The target was a C-type lysozyme inhibitor domain-containing protein from Cyanophyceae.

Target sequence: MKLLSKQSTVLLGLTTCVLAHLPLPASADSTASLLLSLKCQSDYTVNVWRRYASGELLYRATGPLGNLRLGNGTRENTGAAEVYKFKNDNYVYQVLGGRGDHRQQGTLEVFKNGRSLLSQACGQEG

Starting minibinder sequence: QLSFEEKVEEFAEGVKDEARKRILRRLLRLYRRATSPEEREKIRKAFESLVAFYGANLAEEQQ

The two are predicted to dock like this:
Amino acid sequence: MKLLSKQSTVLLGLTTCVLAHLPLPASADSTASLLLSLKCQSDYTVNVWRRYASGELLYRATGPLGNLRLGNGTRENTGAAEVYKFKNDNYVYQVLGGRGDHRQQGTLEVFKNGRSLLSQACGQEG
Amino acid sequence: QLSFEEKVEEFAEGVKDEARKRILRRLLRLYRRATSPEEREKIRKAFESLVAFYGANLAEEQQ
């Protein structure tokens, strides 16, 4: 029985693909590590960093109306979430990162004089 | 737990910028006159952007 298998020389057009590096977070800092990255409303991004040398927690946000940079944050664990707090005057910016089954979830909260003015569900990156 | 109107009033407390005060009062009027949930949601999102932005600018100006 004859089986005709065409083993033709396949013309290999080997196109060298230039792999573009994925963009790093907007505020990559070789002296700090990224702990949490949230995408809140479509244009508002929040990153939390920790400086290697000091352990200082940093809040870095970019939104449609401007940028925000805060320091001297604190971290707490509430079981279901990591909670980062950044105080400035009578405002507290609170960033929650989900854990376990909620790892893709995050929350940005903004308090003024202890009262919540904004509580926004966000997507957690990485 | 503050209502939307109470959040706007809390945010407006102590604001000295007249343009910001006018924007906040307009948001309250639009919210009170809104007849659909979709319109109210738009107004709420506009307010939330102001909270995030103005707090950010005040924090940045502290240094």
């Amino acid at each position: 029985m004859k089986l005709l298998s065409k083993q033709s020389t396949v013309l290999l057009g080997l196109t060298t693909c230039v792999l573009a590096h994925l963009p790093l977070p907007a505020s990559a800092d070789s002296t700090a590590s990224l702990l949490l990255s949230l995408k809140c409303q479509s244009d508002y991004t929040v990153n939390v960093w920790r400086r290697y040398a000091s352990g200082e927690l940093l809040y870095r946000a970019t939104g449609p109306l401007g940028n925000l940079r805060l320091g001297n944050g604190t971290r707490e664990n509430t079981g279901a979430a990591e909670v980062y707090k950044f105080k400035n005057d009578n405002y507290v910016y609170q960033v929650l990162g989900g854990r376990g089954d909620h790892r893709q979830q995050g929350t940005l909260e903004v308090f003024k004089n202890g009262r919540s003015l904004l509580s926004q569900a966000c997507g957690q990156e990485g | 737990q503050l209502s939307f109107e109470e959040k706007v009033e809390e945010f407006a407390e102590g604001v000295k910028d007249e343009a910001r005060k006018r924007i906040l009062r307009r948001l309250l009027r639009l919210y009170r006159r809104a007849t659909s949930p979709e319109e109210r949601e738009k107004i709420r999102k506009a307010f939330e952007s102001l909270v995030a932005f103005y707090g950010a600018n005040l924090a940045e100006e502290q240094q």

Every structure and outcome here was computed, so each verdict is a prediction and none comes from an experiment.

The first variant, A56D+A59R+Q62W, was predicted to impair binding severely. Of these binder loop residues, only Ala56 had grazed the target, at Tyr93. The variant could not be placed reliably, leaving the cause unclear, and the starting sequence remained the working design.

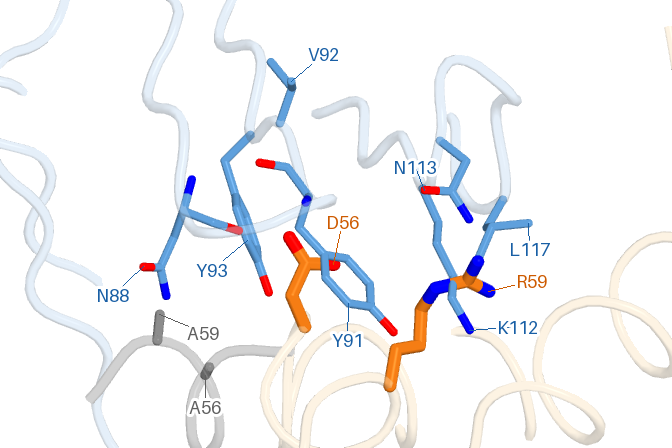
A56D and A59R overlaid on the earlier pose near target Tyr91 and Tyr93, with old side chains gray, new ones orange and target residues blue. Only one of the repeated predictions is pictured each time, with dashes for its possible hydrogen bonds; a bond that most other predictions lack is treated as absent in the text.

F53Q, in helix 3, was predicted to improve binding. Phenylalanine had rested against target Leu65 and Gly66. In a shifted pose, glutamine kept those contacts, hydrogen-bonded to the backbone of both, and reached target Tyr44 and Gly63. Binder Glu10 and Glu13 also gained salt bridges to target Lys112, though some hydrogen bonds elsewhere disappeared. An amide can satisfy exposed backbone groups as a phenyl ring cannot, which probably helped. F53Q entered the working design.

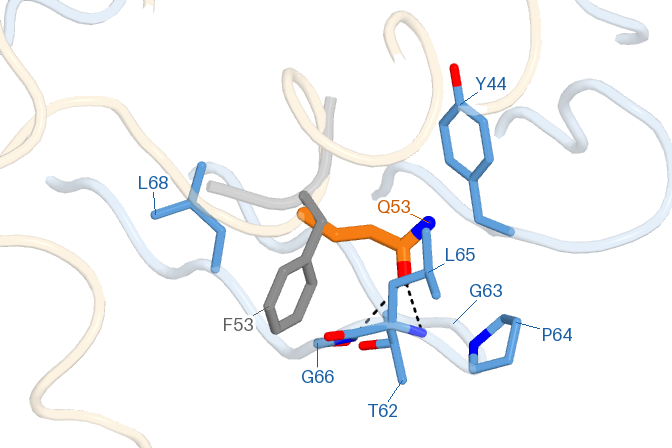
F53Q near target Tyr44, Leu65 and Gly66, with the old binder overlaid on the new pose.

Y54R+A56V was predicted to impair binding and was dropped. Arginine, like the tyrosine before it, only brushed target Leu68, while valine lost alanine's packing against target Tyr91. That loss may have mattered, but the binder's contacts with target Gln41 also suffered.

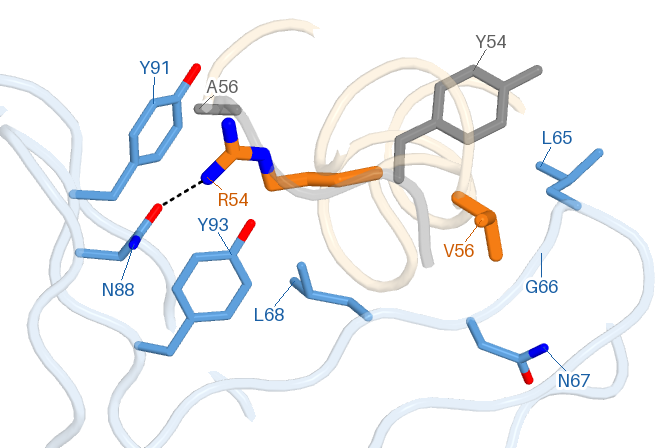
Y54R and A56V near target Leu65, Leu68 and Tyr91.

For K7T+A56Y, the prediction was greatly impaired binding. Threonine preserved lysine's contact with target Leu117, and tyrosine stayed against target Tyr91 while adding hydrogen bonds to target Asn88 and Asp89. These contacts did not explain the setback.

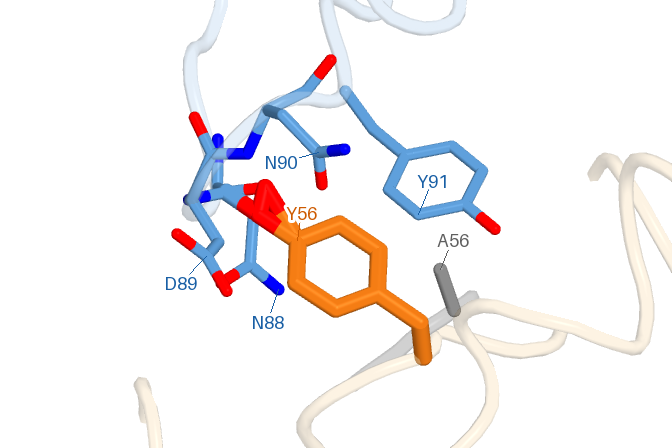
A56Y beside target Asn88, Asp89 and Tyr91.

A46Y+E48T, both in helix 3, was predicted to improve binding and was carried forward. Tyrosine lay against target Leu65, which alanine had scarcely reached. Threonine gave up glutamate's hydrogen bond to target Gln41 but packed against target Gln120 as well as Leu118. Binder Gln53 also gained backbone hydrogen bonds with target Asn67 and Leu68. The helix may have seated better, though neither change could be credited alone.

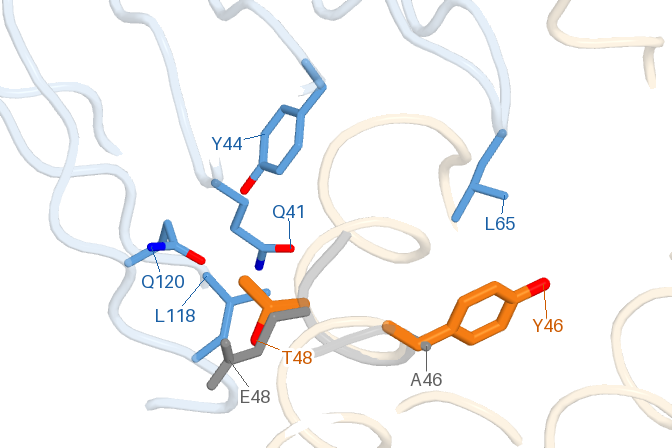
A46Y and E48T with target Gln41, Leu65, Leu118 and Gln120.

The single change A52S was predicted to impair binding. Serine retained alanine's contacts with target Tyr44 and Tyr59 and added a hydrogen bond to Tyr44, but binder Gln53 lost its backbone bond to target Leu68. Perhaps the hydroxyl nudged the neighboring backbone out of line.

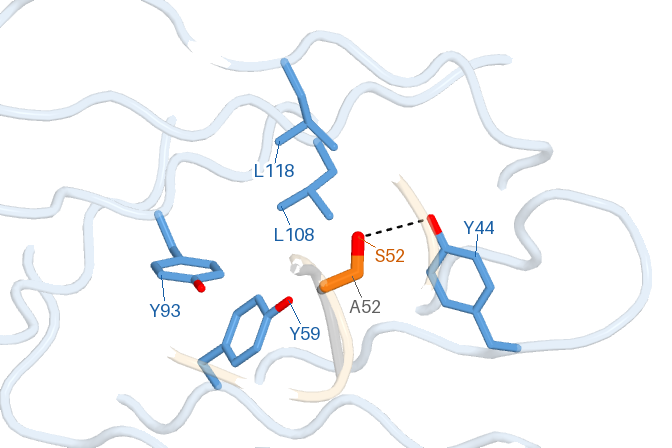
A52S among target Tyr44, Tyr59 and Tyr93.

With E13A+Q62F, predicted binding was sharply impaired, and no dependable pose emerged. Alanine removed the charge that had paired binder Glu13 with target Lys112, whereas binder Gln62 had lacked a lasting contact. The missing salt bridge was a plausible but unproven cause.

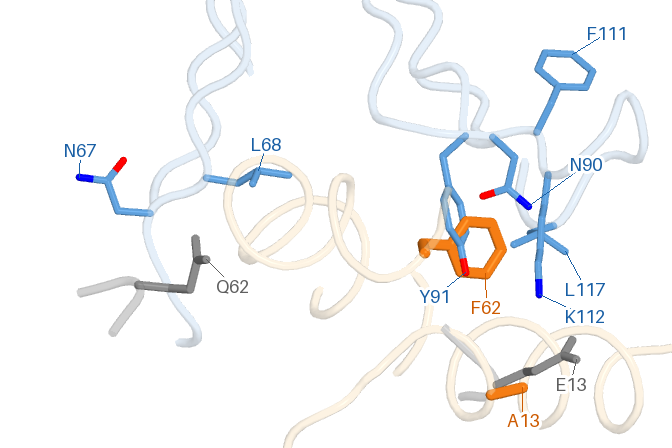
E13A and Q62F overlaid on the earlier pose, with target Leu68, Tyr91 and Lys112.

L2V+R20K+Q62K was predicted to impair binding heavily. Valine settled against target Arg115, which leucine had only skimmed, and binder positions 20 and 62 had no stable target partner before or after. The contacts offered no clear reason.

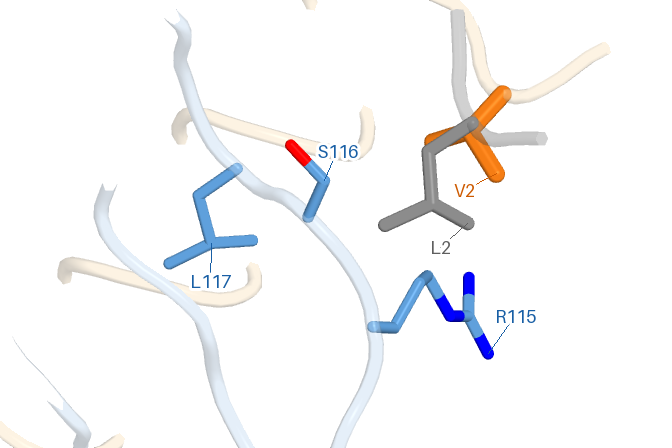
L2V beside target Arg115, Ser116 and Leu117.

E10T+Q53K brought a large predicted impairment of binding. Threonine lost glutamate's salt bridges to target Lys112 and Arg115, and binder Glu13 lost its bridge too. Lysine still lay against target Leu65 and Gly66, but without any of glutamine's hydrogen bonds. Either set of losses could have been responsible.

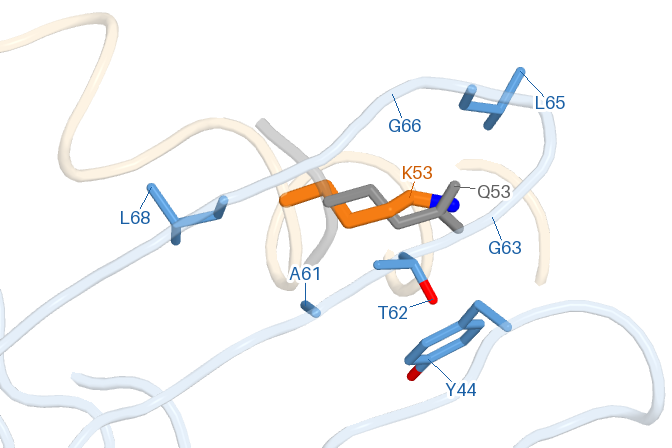
Q53K near target Ala61, Thr62, Leu65 and Gly66.

G14L+A56Y was predicted to impair binding drastically. Binder Gly14 had lightly touched target Tyr91 and Lys112, and binder Ala56 had packed against that same tyrosine. Two bulky replacements may have crowded this spot, but there was no trustworthy pose to check.

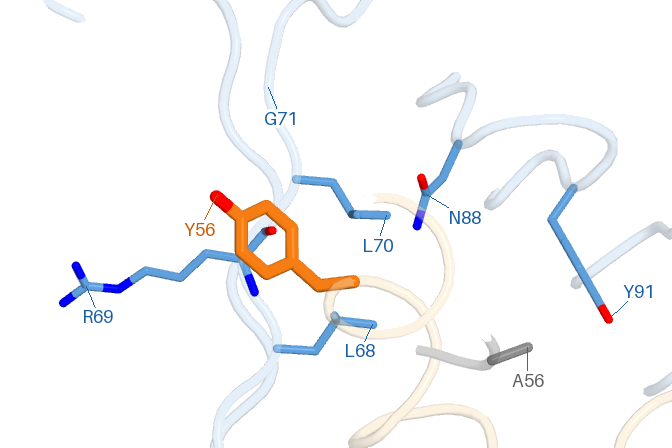
A56Y overlaid on the earlier pose near target Leu68, Asn88 and Tyr91.

L50Y+V51I+N57H left predicted binding essentially unchanged and was not kept. Tyrosine maintained leucine's contact with target Leu65, and isoleucine, like valine, met the hydrophobic target pair Val110 and Leu118. Histidine engaged target Asn88 more fully than asparagine had, with no net benefit to the variant.

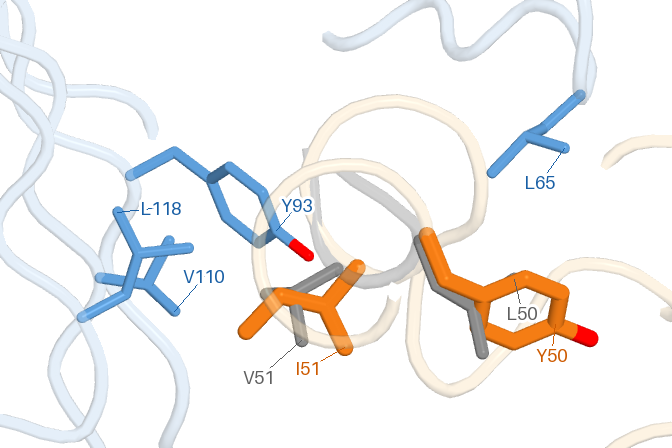
L50Y and V51I with target Leu65, Val110 and Leu118.

K45Q+Y54L+L58G was predicted to improve binding and became the working design. Glutamine preserved lysine's contacts with target Gln41. Leucine at 54 packed against target Leu65, where tyrosine had only grazed target Leu68, although binder Leu50 lost its own contact with Leu65. Glycine at 58 surrendered most of the packing on target Leu68, while binder Glu61 gained a salt bridge to target Arg60. A more flexible loop may have allowed that pairing, but the changes were not tested separately.

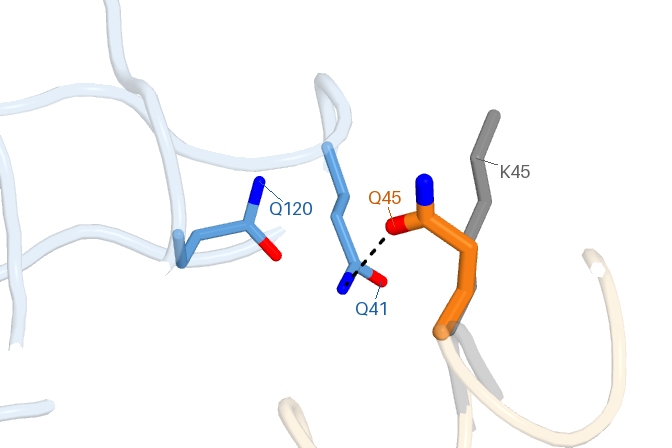
K45Q beside target Gln41 and Gln120.

For L2K+E13R+L54I, binding was predicted to be severely impaired. Lysine replaced leucine's packing on target Arg115 with a nearby like charge, and arginine abolished the salt bridge to target Lys112. Positive charges probably suited this basic patch poorly. Isoleucine also loosened the contact with target Leu65.

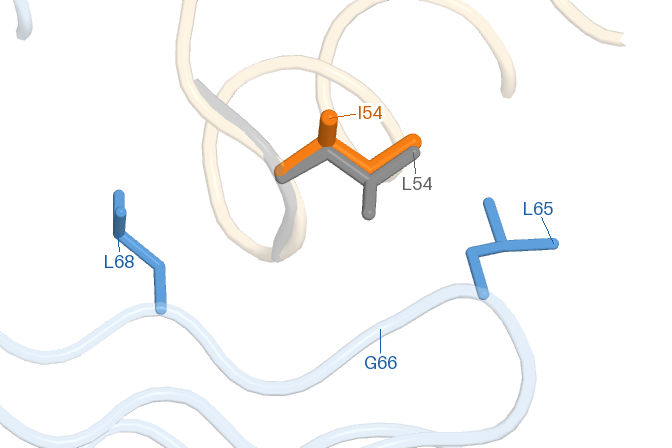
L54I near target Leu65, Gly66 and Leu68.

Q45N+Q53R was predicted to impair binding greatly. Asparagine held the same contacts with target Gln41, but arginine lost glutamine's hydrogen bonds to the backbone of target Leu65 and Gly66. Binder Leu54's packing and binder Glu61's bridge to target Arg60 also vanished, suggesting that the longer side chain disturbed the fit.

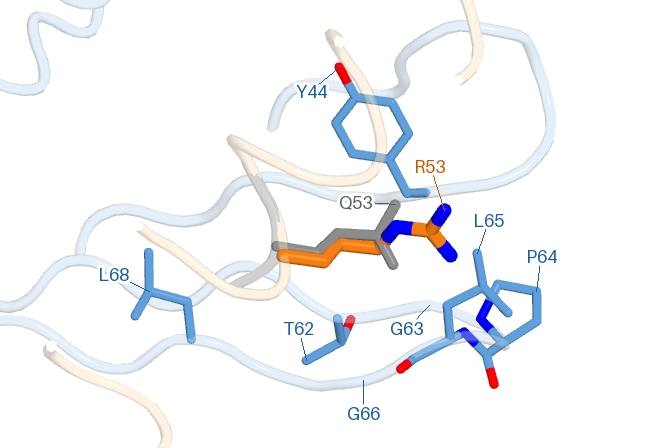
Q53R near target Tyr44, Leu65 and Gly66, with the old binder overlaid on the new pose.

Q45Y+Q53H+E61I impaired predicted binding. Tyrosine kept the contacts with target Gln41. Histidine touched more of the target than glutamine had, yet lost the hydrogen bond to target Gly66. Isoleucine forfeited glutamate's salt bridges to target Arg51 and Arg60. The extra packing apparently did not offset these polar losses.

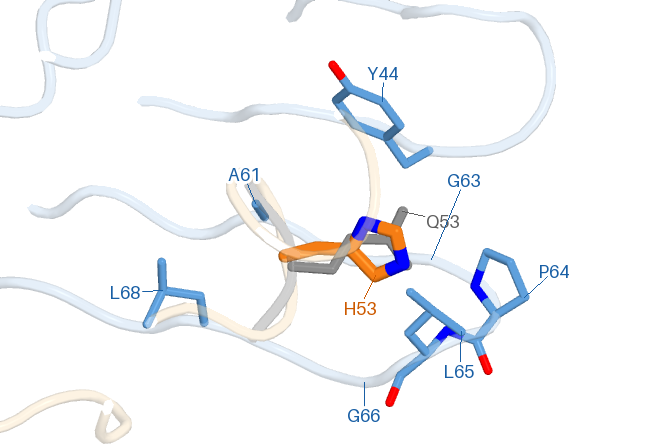
Q53H among target Tyr44, Pro64, Leu65 and Gly66.

F11I+V51M was predicted to impair binding sharply and yielded no reliable pose. Binder Phe11 had covered target Tyr91 and Leu117, and binder Val51 had nestled against target Tyr93, Val110 and Leu118. Both replacements were hydrophobic, so shape probably mattered at one or both sites.

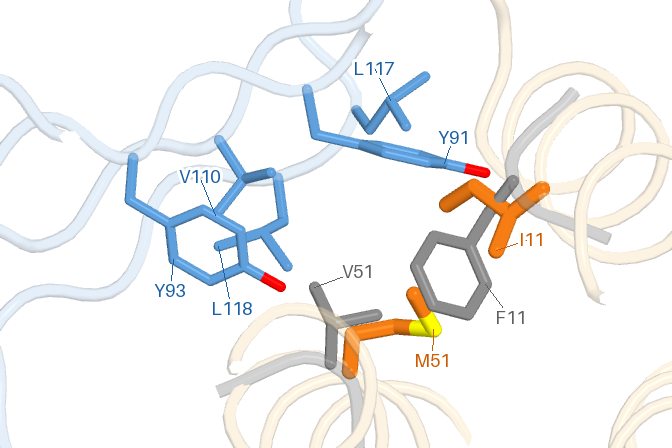
F11I and V51M overlaid on the earlier pose, with target Tyr91, Val110, Leu117 and Leu118.

E13D made little difference to predicted binding and was not adopted. The shorter aspartate still formed the salt bridge to target Lys112, suggesting that charge counted for more than length here.

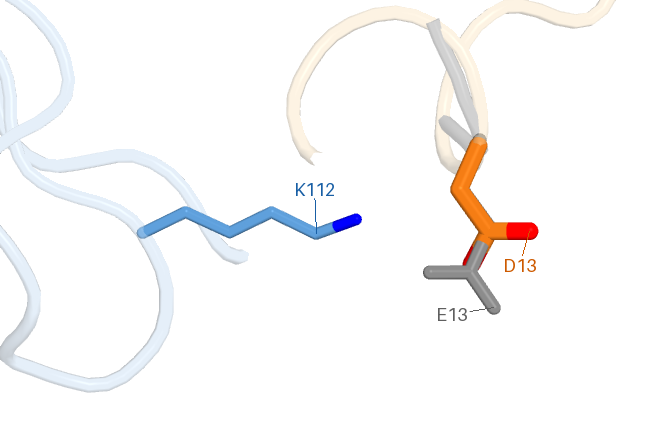
E13D beside target Lys112.

The best design overall therefore carried K45Q+A46Y+E48T+F53Q+Y54L+L58G, which together were predicted to improve binding greatly over the start, with a confidently modelled interface.

Final sequence: QLSFEEKVEEFAEGVKDEARKRILRRLLRLYRRATSPEEREKIRQYFTSLVAQLGANGAEEQQ

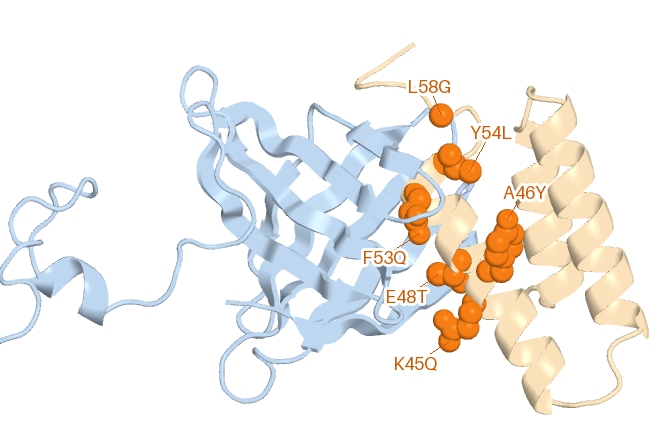
The final complex, with the target pale blue, the binder pale orange and side chains that differ from the start as orange spheres.

The predictions favored a binder with glutamine at position 53, the only gain traced to a single change, hydrogen-bonding to the target backbone at Leu65 and Gly66. They favored acidic side chains at binder positions 10 and 13, facing target Lys112 and Arg115, and at 61, facing target Arg51 and Arg60. Binder Phe11 and Val51 covered the hydrophobic patch around target Tyr91, Val110, Leu117 and Leu118, with binder Thr48 alongside, while binder Tyr46 and Leu54 met target Leu65. Small residues were preferred at binder positions 14, 52 and 56.

Most of these preferences were inferred from combined changes. With that caution, the predictions argued against bringing positive charge to the target's basic patch, removing the acids paired with it, enlarging the binder's small residues, or trading the hydrogen bonds of binder Gln53 for bulk.